User: The target is CsgE, a component of the bacterial curli assembly machinery: MLKKLILLVLLFTPVSQADEIELGGMVLDRTISRFGKDFFFYYTSYWRDIPSTNGITVVIHEQVYPQAGTYLWVEMEQTKIFQTYFGRRQNDVKKMAEKAILISINEVARVKADSVFDTPQDNNF
The starting antibody Fv has these heavy and light chains: VH: QVQLVESGGGSVQPGRSLRLSCEASGFEFRFAIMHWVRQPPGKGLEWVSSILPLSLSTAYADSVKGRFTISRDNARNSLYLQMNSLRLEDTAFYYCAKFGYFRDSGTFVIYYWGQGTLVTVSS VL: QSVLTQPPSASGTPGQRVTISCSGSSSNIGGNNVYWYQQLPGTAPKLLIYRTNKRPSGVPDRFSGSRSGTSASLAISGLRSEDEADYYCAASEGDDDYIYVFGTGTKVTVL
Where do they meet?

Expert: Mainly on the target's helix from Lys95 to Arg110. Heavy-chain loops surround its Leu102 and also reach Tyr46, Pro51 and the tail ending in Phe125, while light-chain aspartates meet its lysines. Numbering is sequential along each chain. All structures and binding effects here are computed, not measured, and may be mistaken.

User: Is a variant with heavy A32L, L56I and G100T predicted to bind less well than the start?

Expert: Yes, weaker binding is predicted. Heavy Leu56 originally rests against target Tyr46, Glu98 and Leu102, heavy Gly100 grazes target Pro120, and heavy Ala32 has no steady contact. The variant has no reliable modelled pose, so no single change can be blamed. The start remains the running best.

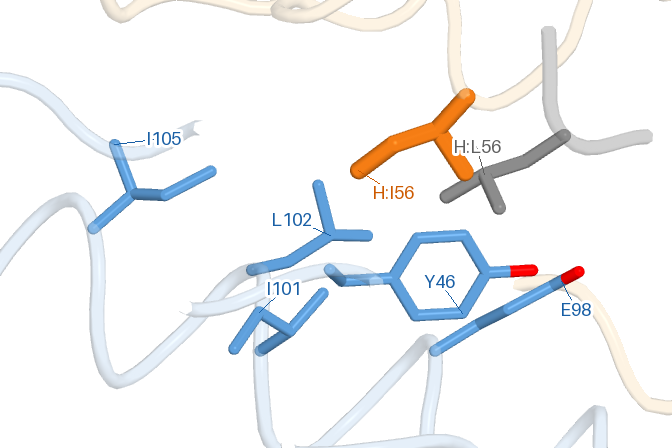
Heavy L56I near target Tyr46, Glu98 and Leu102, with the old side chain gray, the new one orange and the target blue. Each close-up shows one of several predicted models, with close polar atoms joined by dashes; some don't hold up in repeat predictions, and the text doesn't count them.

User: Before I put heavy F31L and G100Q with light S92T on the order sheet, do they hurt predicted binding?

Expert: No, they are predicted to help, and the variant becomes the running best. In CDR-H1, heavy Leu31 keeps the phenylalanine's contacts with target Pro51, Ile105 and Phe125, so a smaller hydrophobic side chain seems sufficient. Heavy Gln100 brushes the target's tail, and light 92 stays out of contact. Heavy Leu54 now meets target Asp49, and heavy Lys98 packs against target Phe125 and hydrogen-bonds to its backbone. The three changes share the credit.

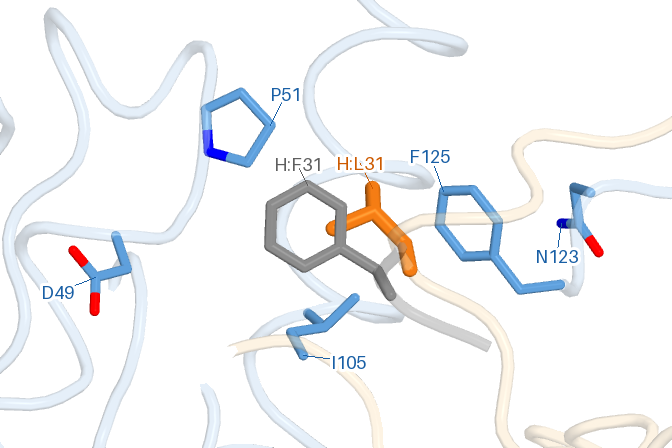
Heavy F31L beside target Pro51, Ile105 and Phe125.

User: Where does heavy P53L with light D95Y land relative to the running best?

Expert: Far below it in predicted binding. Heavy Pro53 in CDR-H2 sits against target Leu102, and light Asp95 hydrogen-bonds through its backbone to target Lys99. No dependable pose emerges afterwards. Losing proline's rigidity or a negative charge near the target's lysines could each matter.

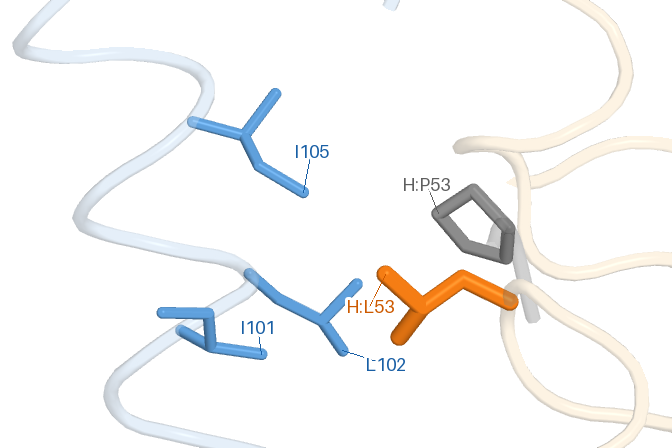
Heavy P53L near target Ile101, Leu102 and Ile105.

User: Sort heavy E28A, Y101I and F108W, combined, into a predicted bin: stronger binder, weaker binder or no change.

Expert: A much weaker predicted binder. Heavy 28 still touches target Phe125. In CDR-H3, heavy Ile101 keeps target Asn106 and reaches Asn123, but cannot make the tyrosine's hydrogen bond to Glu107. Heavy Trp108 meets target Asn106 instead of Leu102 and Ile103, perhaps being too bulky for the phenylalanine's place. The pose shifts, and heavy Lys98 leaves target Phe125.

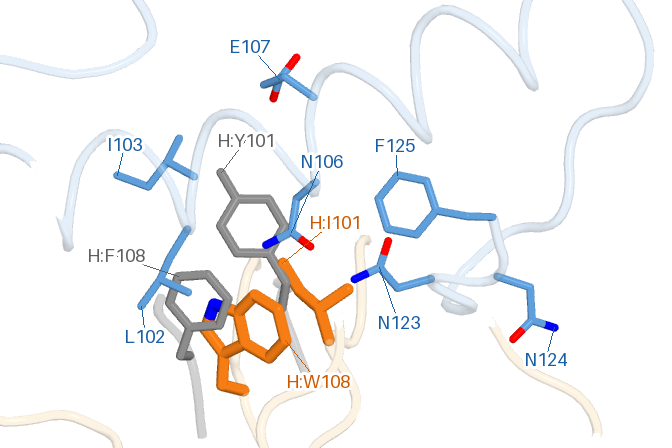
Heavy Y101I and F108W near target Leu102, Ile103, Asn106 and Glu107.

User: Is the heavy R103E variant expected to bind less well than the running best?

Expert: Yes, the prediction is weaker binding. Heavy Arg103 forms a salt bridge with target Glu107 and lies against Arg110 despite their like charges. Glutamate only grazes target Arg110 and Pro120, and heavy Lys98 loses target Phe125. Repulsion from target Glu107 may outweigh any attraction to Arg110.

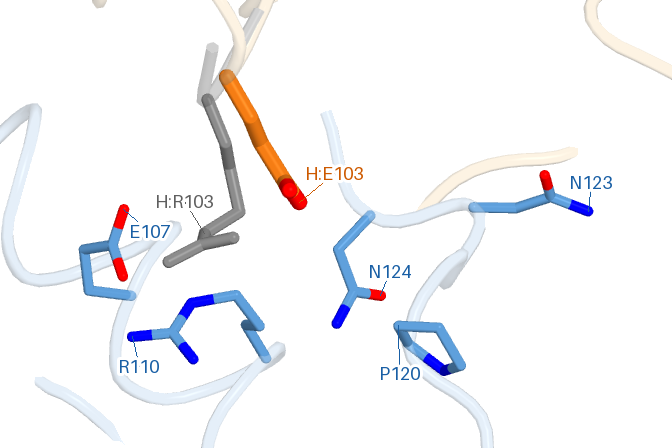
Heavy R103E near target Glu107, Arg110 and Pro120.

User: Before I order heavy Q100R with R103N, is the pair expected to hurt binding?

Expert: No, the pair is predicted to be essentially neutral, and is not kept. Heavy Asn103 gives up the salt bridge but still packs against target Arg110, without the like charge. Heavy Arg100 only skims target Asp122. Heavy Phe99 gains target Asn106, while heavy Lys98 stops packing against target Phe125. The salt bridge seems dispensable, at least in this combination.

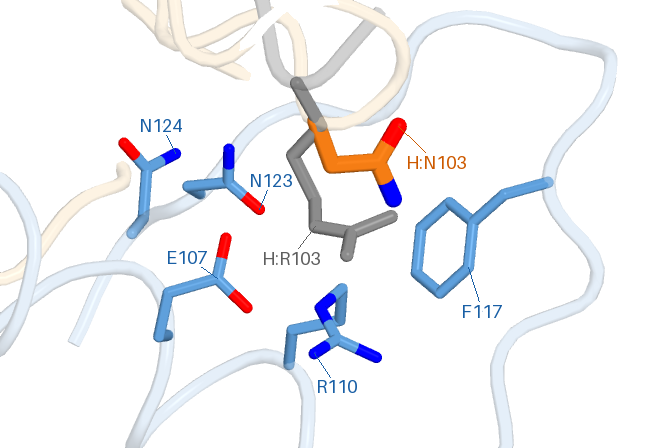
Heavy R103N near target Glu107 and Arg110.

User: Where does a step combining heavy R30L, P53L and S55N land?

Expert: Far below the running best, as computed. Beforehand, heavy Arg30 touches target Pro51, heavy Pro53 touches target Leu102, and heavy Ser55 has no stable partner. The variant cannot be placed with confidence. Both steps containing P53L fare badly, which casts suspicion on it without isolating it.

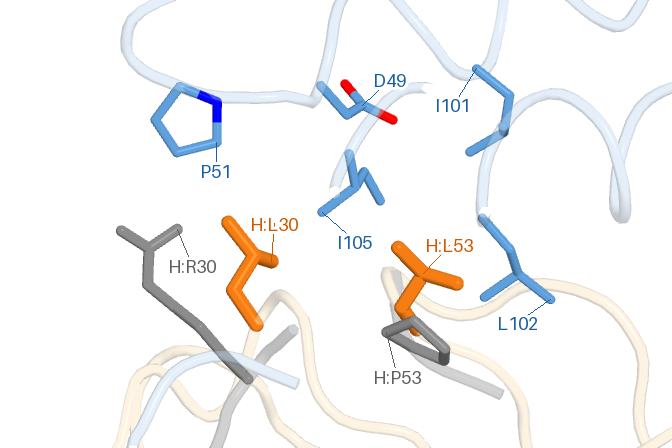
Heavy P53L and R30L near target Pro51 and Leu102.

User: Which bin takes heavy L56R, R103N and F108V together?

Expert: Much weaker predicted binding. Heavy Arg56 and Val108 lose the steady contacts of their predecessors, both of which cover target Leu102. In a shifted pose, heavy Asn103 reaches target Gln121 as well as Arg110, and heavy Ser55 picks up target Tyr46 and Glu98. Since R103N appears in a neutral step, the lost hydrophobic packing is the likelier cause.

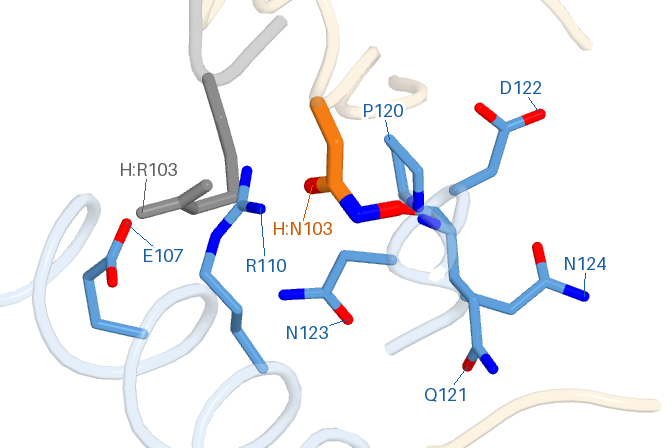
Heavy R103N near target Glu107, Arg110 and Gln121.

User: Is weaker binding predicted for heavy L54I, L56F and Y101A together?

Expert: Yes, weaker binding is expected. Heavy Ile54 keeps target Asp49 but trades Ile105 for Tyr46. Heavy Phe56 finds no lasting contact, and heavy Ala101 keeps target Asn106 without the hydrogen bond to Glu107. Heavy Ser55 takes up target Tyr46 and Glu98, but heavy Leu52 slips off target Leu102 and heavy Arg103 loses its salt bridge. The damage may be spread across both loops.

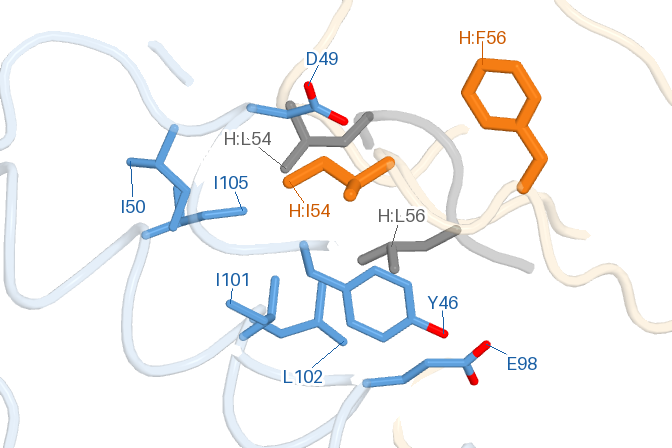
Heavy L54I and L56F near target Tyr46, Asp49, Leu102 and Ile105.

User: Before I order heavy L56F with R103D, does that hurt modelled binding?

Expert: Yes, predicted binding suffers. Neither new side chain holds a target contact. Heavy Leu52 again moves from target Leu102 to Glu98, and heavy Phe108 loses target Ile103. The ring may fit poorly where leucine fits, and aspartate again puts an acid near target Glu107.

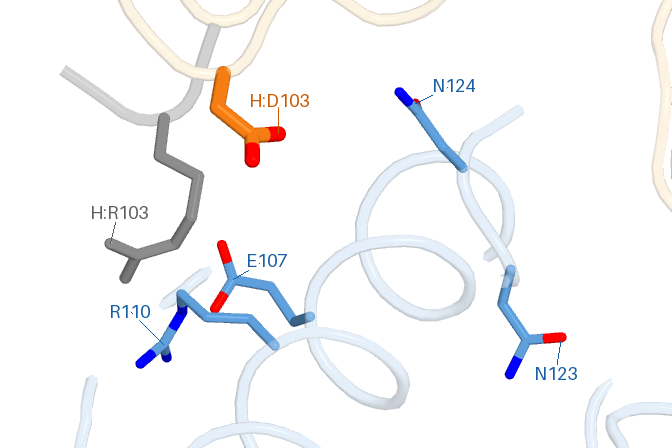
Heavy R103D near target Glu107 and Arg110.

User: Where does heavy S55G land?

Expert: On par with the running best in the prediction, so it is not adopted. Neither residue steadily touches the target, which suggests the hydroxyl adds little. Heavy Lys98 loses its packing against target Phe125 at no evident cost.

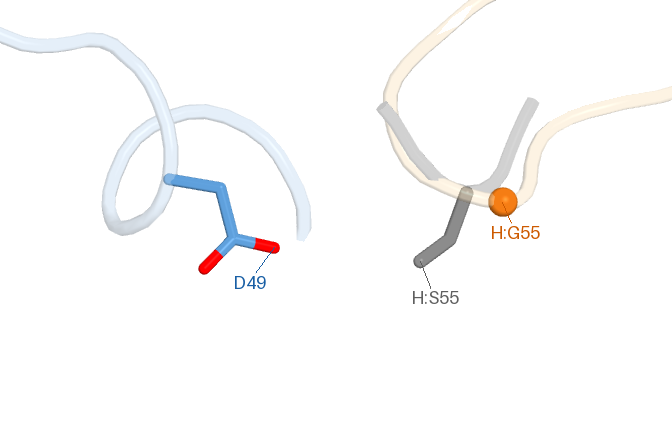
Heavy S55G near target Asp49.

User: Stronger, weaker or no change in predicted binding for heavy F102P?

Expert: Weaker, by prediction. Heavy Phe102 has no steady contact in the running best, whereas proline touches target Phe125. The pose shifts, and that target residue leaves heavy Glu28, Leu31 and Lys98 for heavy Gln100, Val109 and Tyr111. Proline probably reshapes CDR-H3, and the new contacts do not appear to compensate.

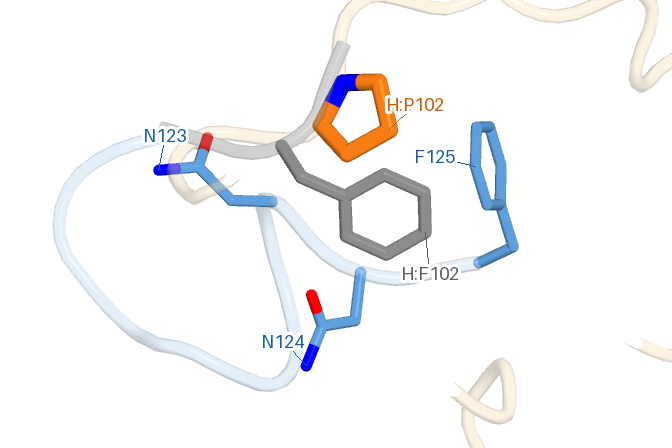
Heavy F102P near target Asn123, Asn124 and Phe125.

User: Is heavy Q100R with light I99V predicted to bind less well?

Expert: No, comparable binding is expected, and the running best stands. Heavy Arg100 loses the glutamine's faint touch on the target's tail, and light 99 is out of contact either way. Target Phe125 also loses contacts with heavy Glu28, Leu31 and Lys98, suggesting that the tail is a minor anchor.

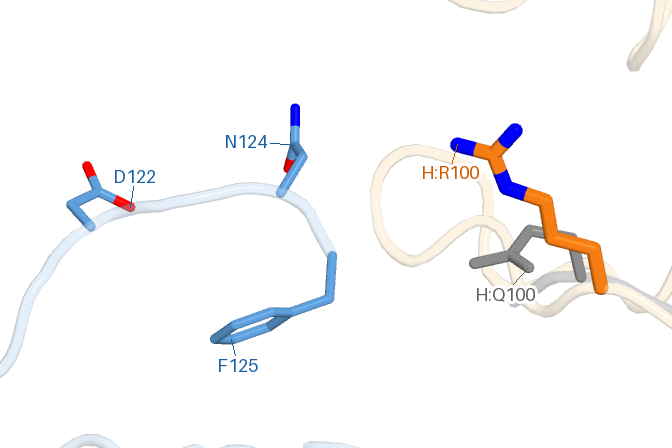
Heavy Q100R near target Asp122, Asn124 and Phe125.

User: If heavy Y101K goes on the order sheet, is binding expected to suffer?

Expert: Yes, badly, in the prediction. Heavy Tyr101 lies against target Asn106 and hydrogen-bonds to Glu107, whereas the lysine variant yields no trustworthy pose. Lysine might seem a good partner for glutamate, but this lone change suggests that the site wants the tyrosine's ring and hydroxyl.

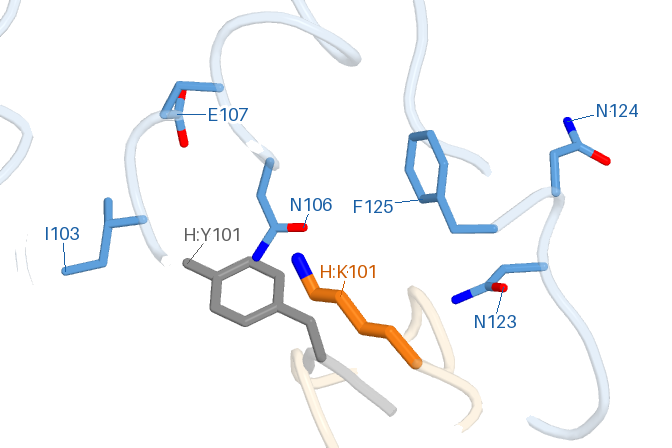
Heavy Y101K near target Asn106 and Glu107.

User: Where does heavy R30M with Q100R land?

Expert: Level with the running best in predicted binding, and it is not kept. Heavy Met30 gives up target Pro51 and just brushes Asp49, while heavy Arg100 grazes target Asp122 and Asn123. Heavy Phe99 gains target Asn106, and light Asp95 loses its hydrogen bond to target Lys99. Both changed positions seem tolerant.

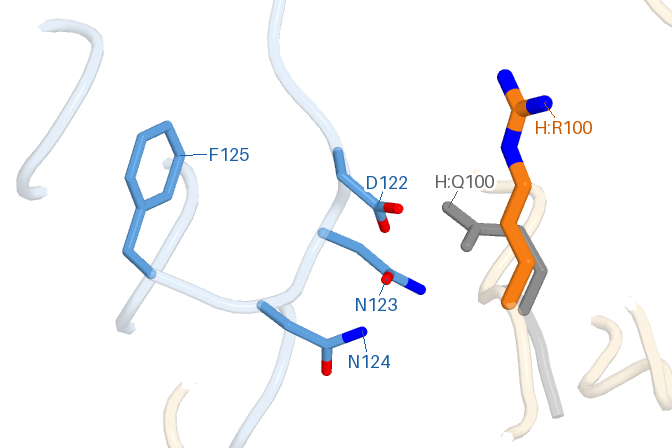
Heavy Q100R near target Asp122 and Asn123.

User: Which bin does heavy F99V fall into?

Expert: Stronger predicted binder, and it becomes the running best. Heavy Phe99 only grazes target Phe125, and valine makes no steady contact, so the contacts do not explain the gain. The smaller side chain might let CDR-H3 settle better.

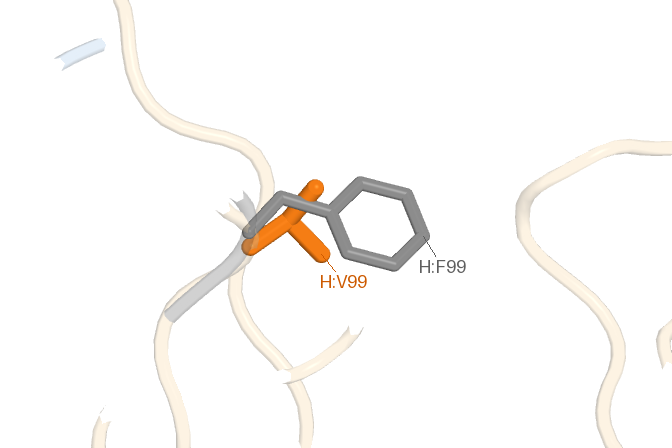
Heavy F99V, with no target residue close enough to be drawn.

User: Is heavy G106Q with light G94A expected to bind less well than the running best?

Expert: No, better binding is predicted, and both changes are kept. Neither glycine has a steady contact. Heavy Gln106 reaches a target strand, hydrogen-bonding to the backbone of Ile81, and packs against target Ile103. Heavy Tyr101 also regains its hydrogen bond to target Glu107. The glutamine is a plausible source of the gain, though light Ala94, still out of contact, could help by stiffening its loop.

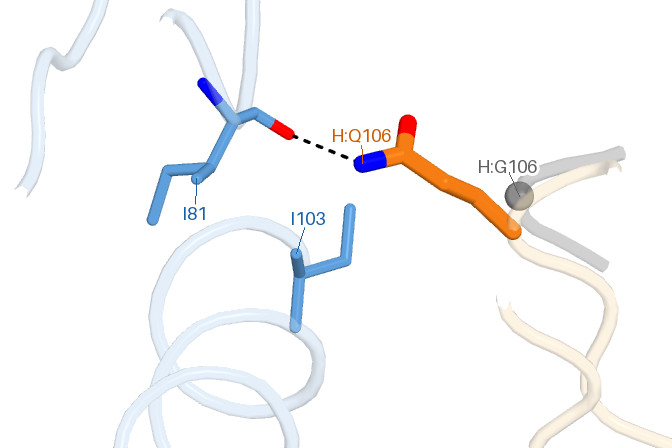
Heavy G106Q beside target Ile81 and Ile103.

User: Which design is best overall?

Expert: The one carrying heavy F31L, F99V, G100Q and G106Q with light S92T and G94A. It has a confidently modelled interface and is predicted to bind far better than the start.
Its sequences are: VH: QVQLVESGGGSVQPGRSLRLSCEASGFEFRLAIMHWVRQPPGKGLEWVSSILPLSLSTAYADSVKGRFTISRDNARNSLYLQMNSLRLEDTAFYYCAKVQYFRDSQTFVIYYWGQGTLVTVSS VL: QSVLTQPPSASGTPGQRVTISCSGSSSNIGGNNVYWYQQLPGTAPKLLIYRTNKRPSGVPDRFSGSRSGTSASLAISGLRSEDEADYYCAATEADDDYIYVFGTGTKVTVL

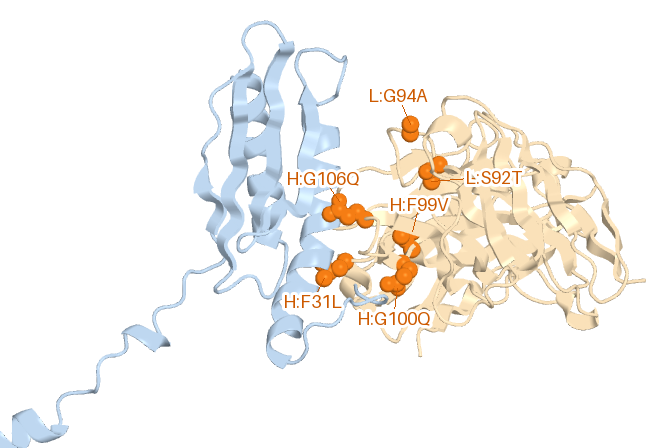
The final complex, with the target pale blue, the antibody pale orange and side chains that differ from the start as orange spheres.

User: What does this target want from a binder?

Expert: The predictions favor hydrophobic cover for target Leu102 from heavy Ile33, Leu52, Pro53, Leu56 and Phe108, with heavy Leu31 and Leu54 against target Ile105. They favor tyrosine at heavy 101 for target Asn106 and Glu107, valine over phenylalanine at heavy 99, and probably glutamine at heavy 106 to reach target Ile81. At the edge, heavy Ser57 hydrogen-bonds to target Glu98, and light Asp96 and Asp97 pair with target Lys95 and Lys99.

Heavy 30, 55 and 100 tolerate some variation, and heavy 103 appears to accept arginine or asparagine. The predictions argue against an acid at heavy 103, lysine at heavy 101 and proline at heavy 102. They also discourage replacing heavy Pro53, Leu56 or Phe108, although that evidence comes only from combined changes.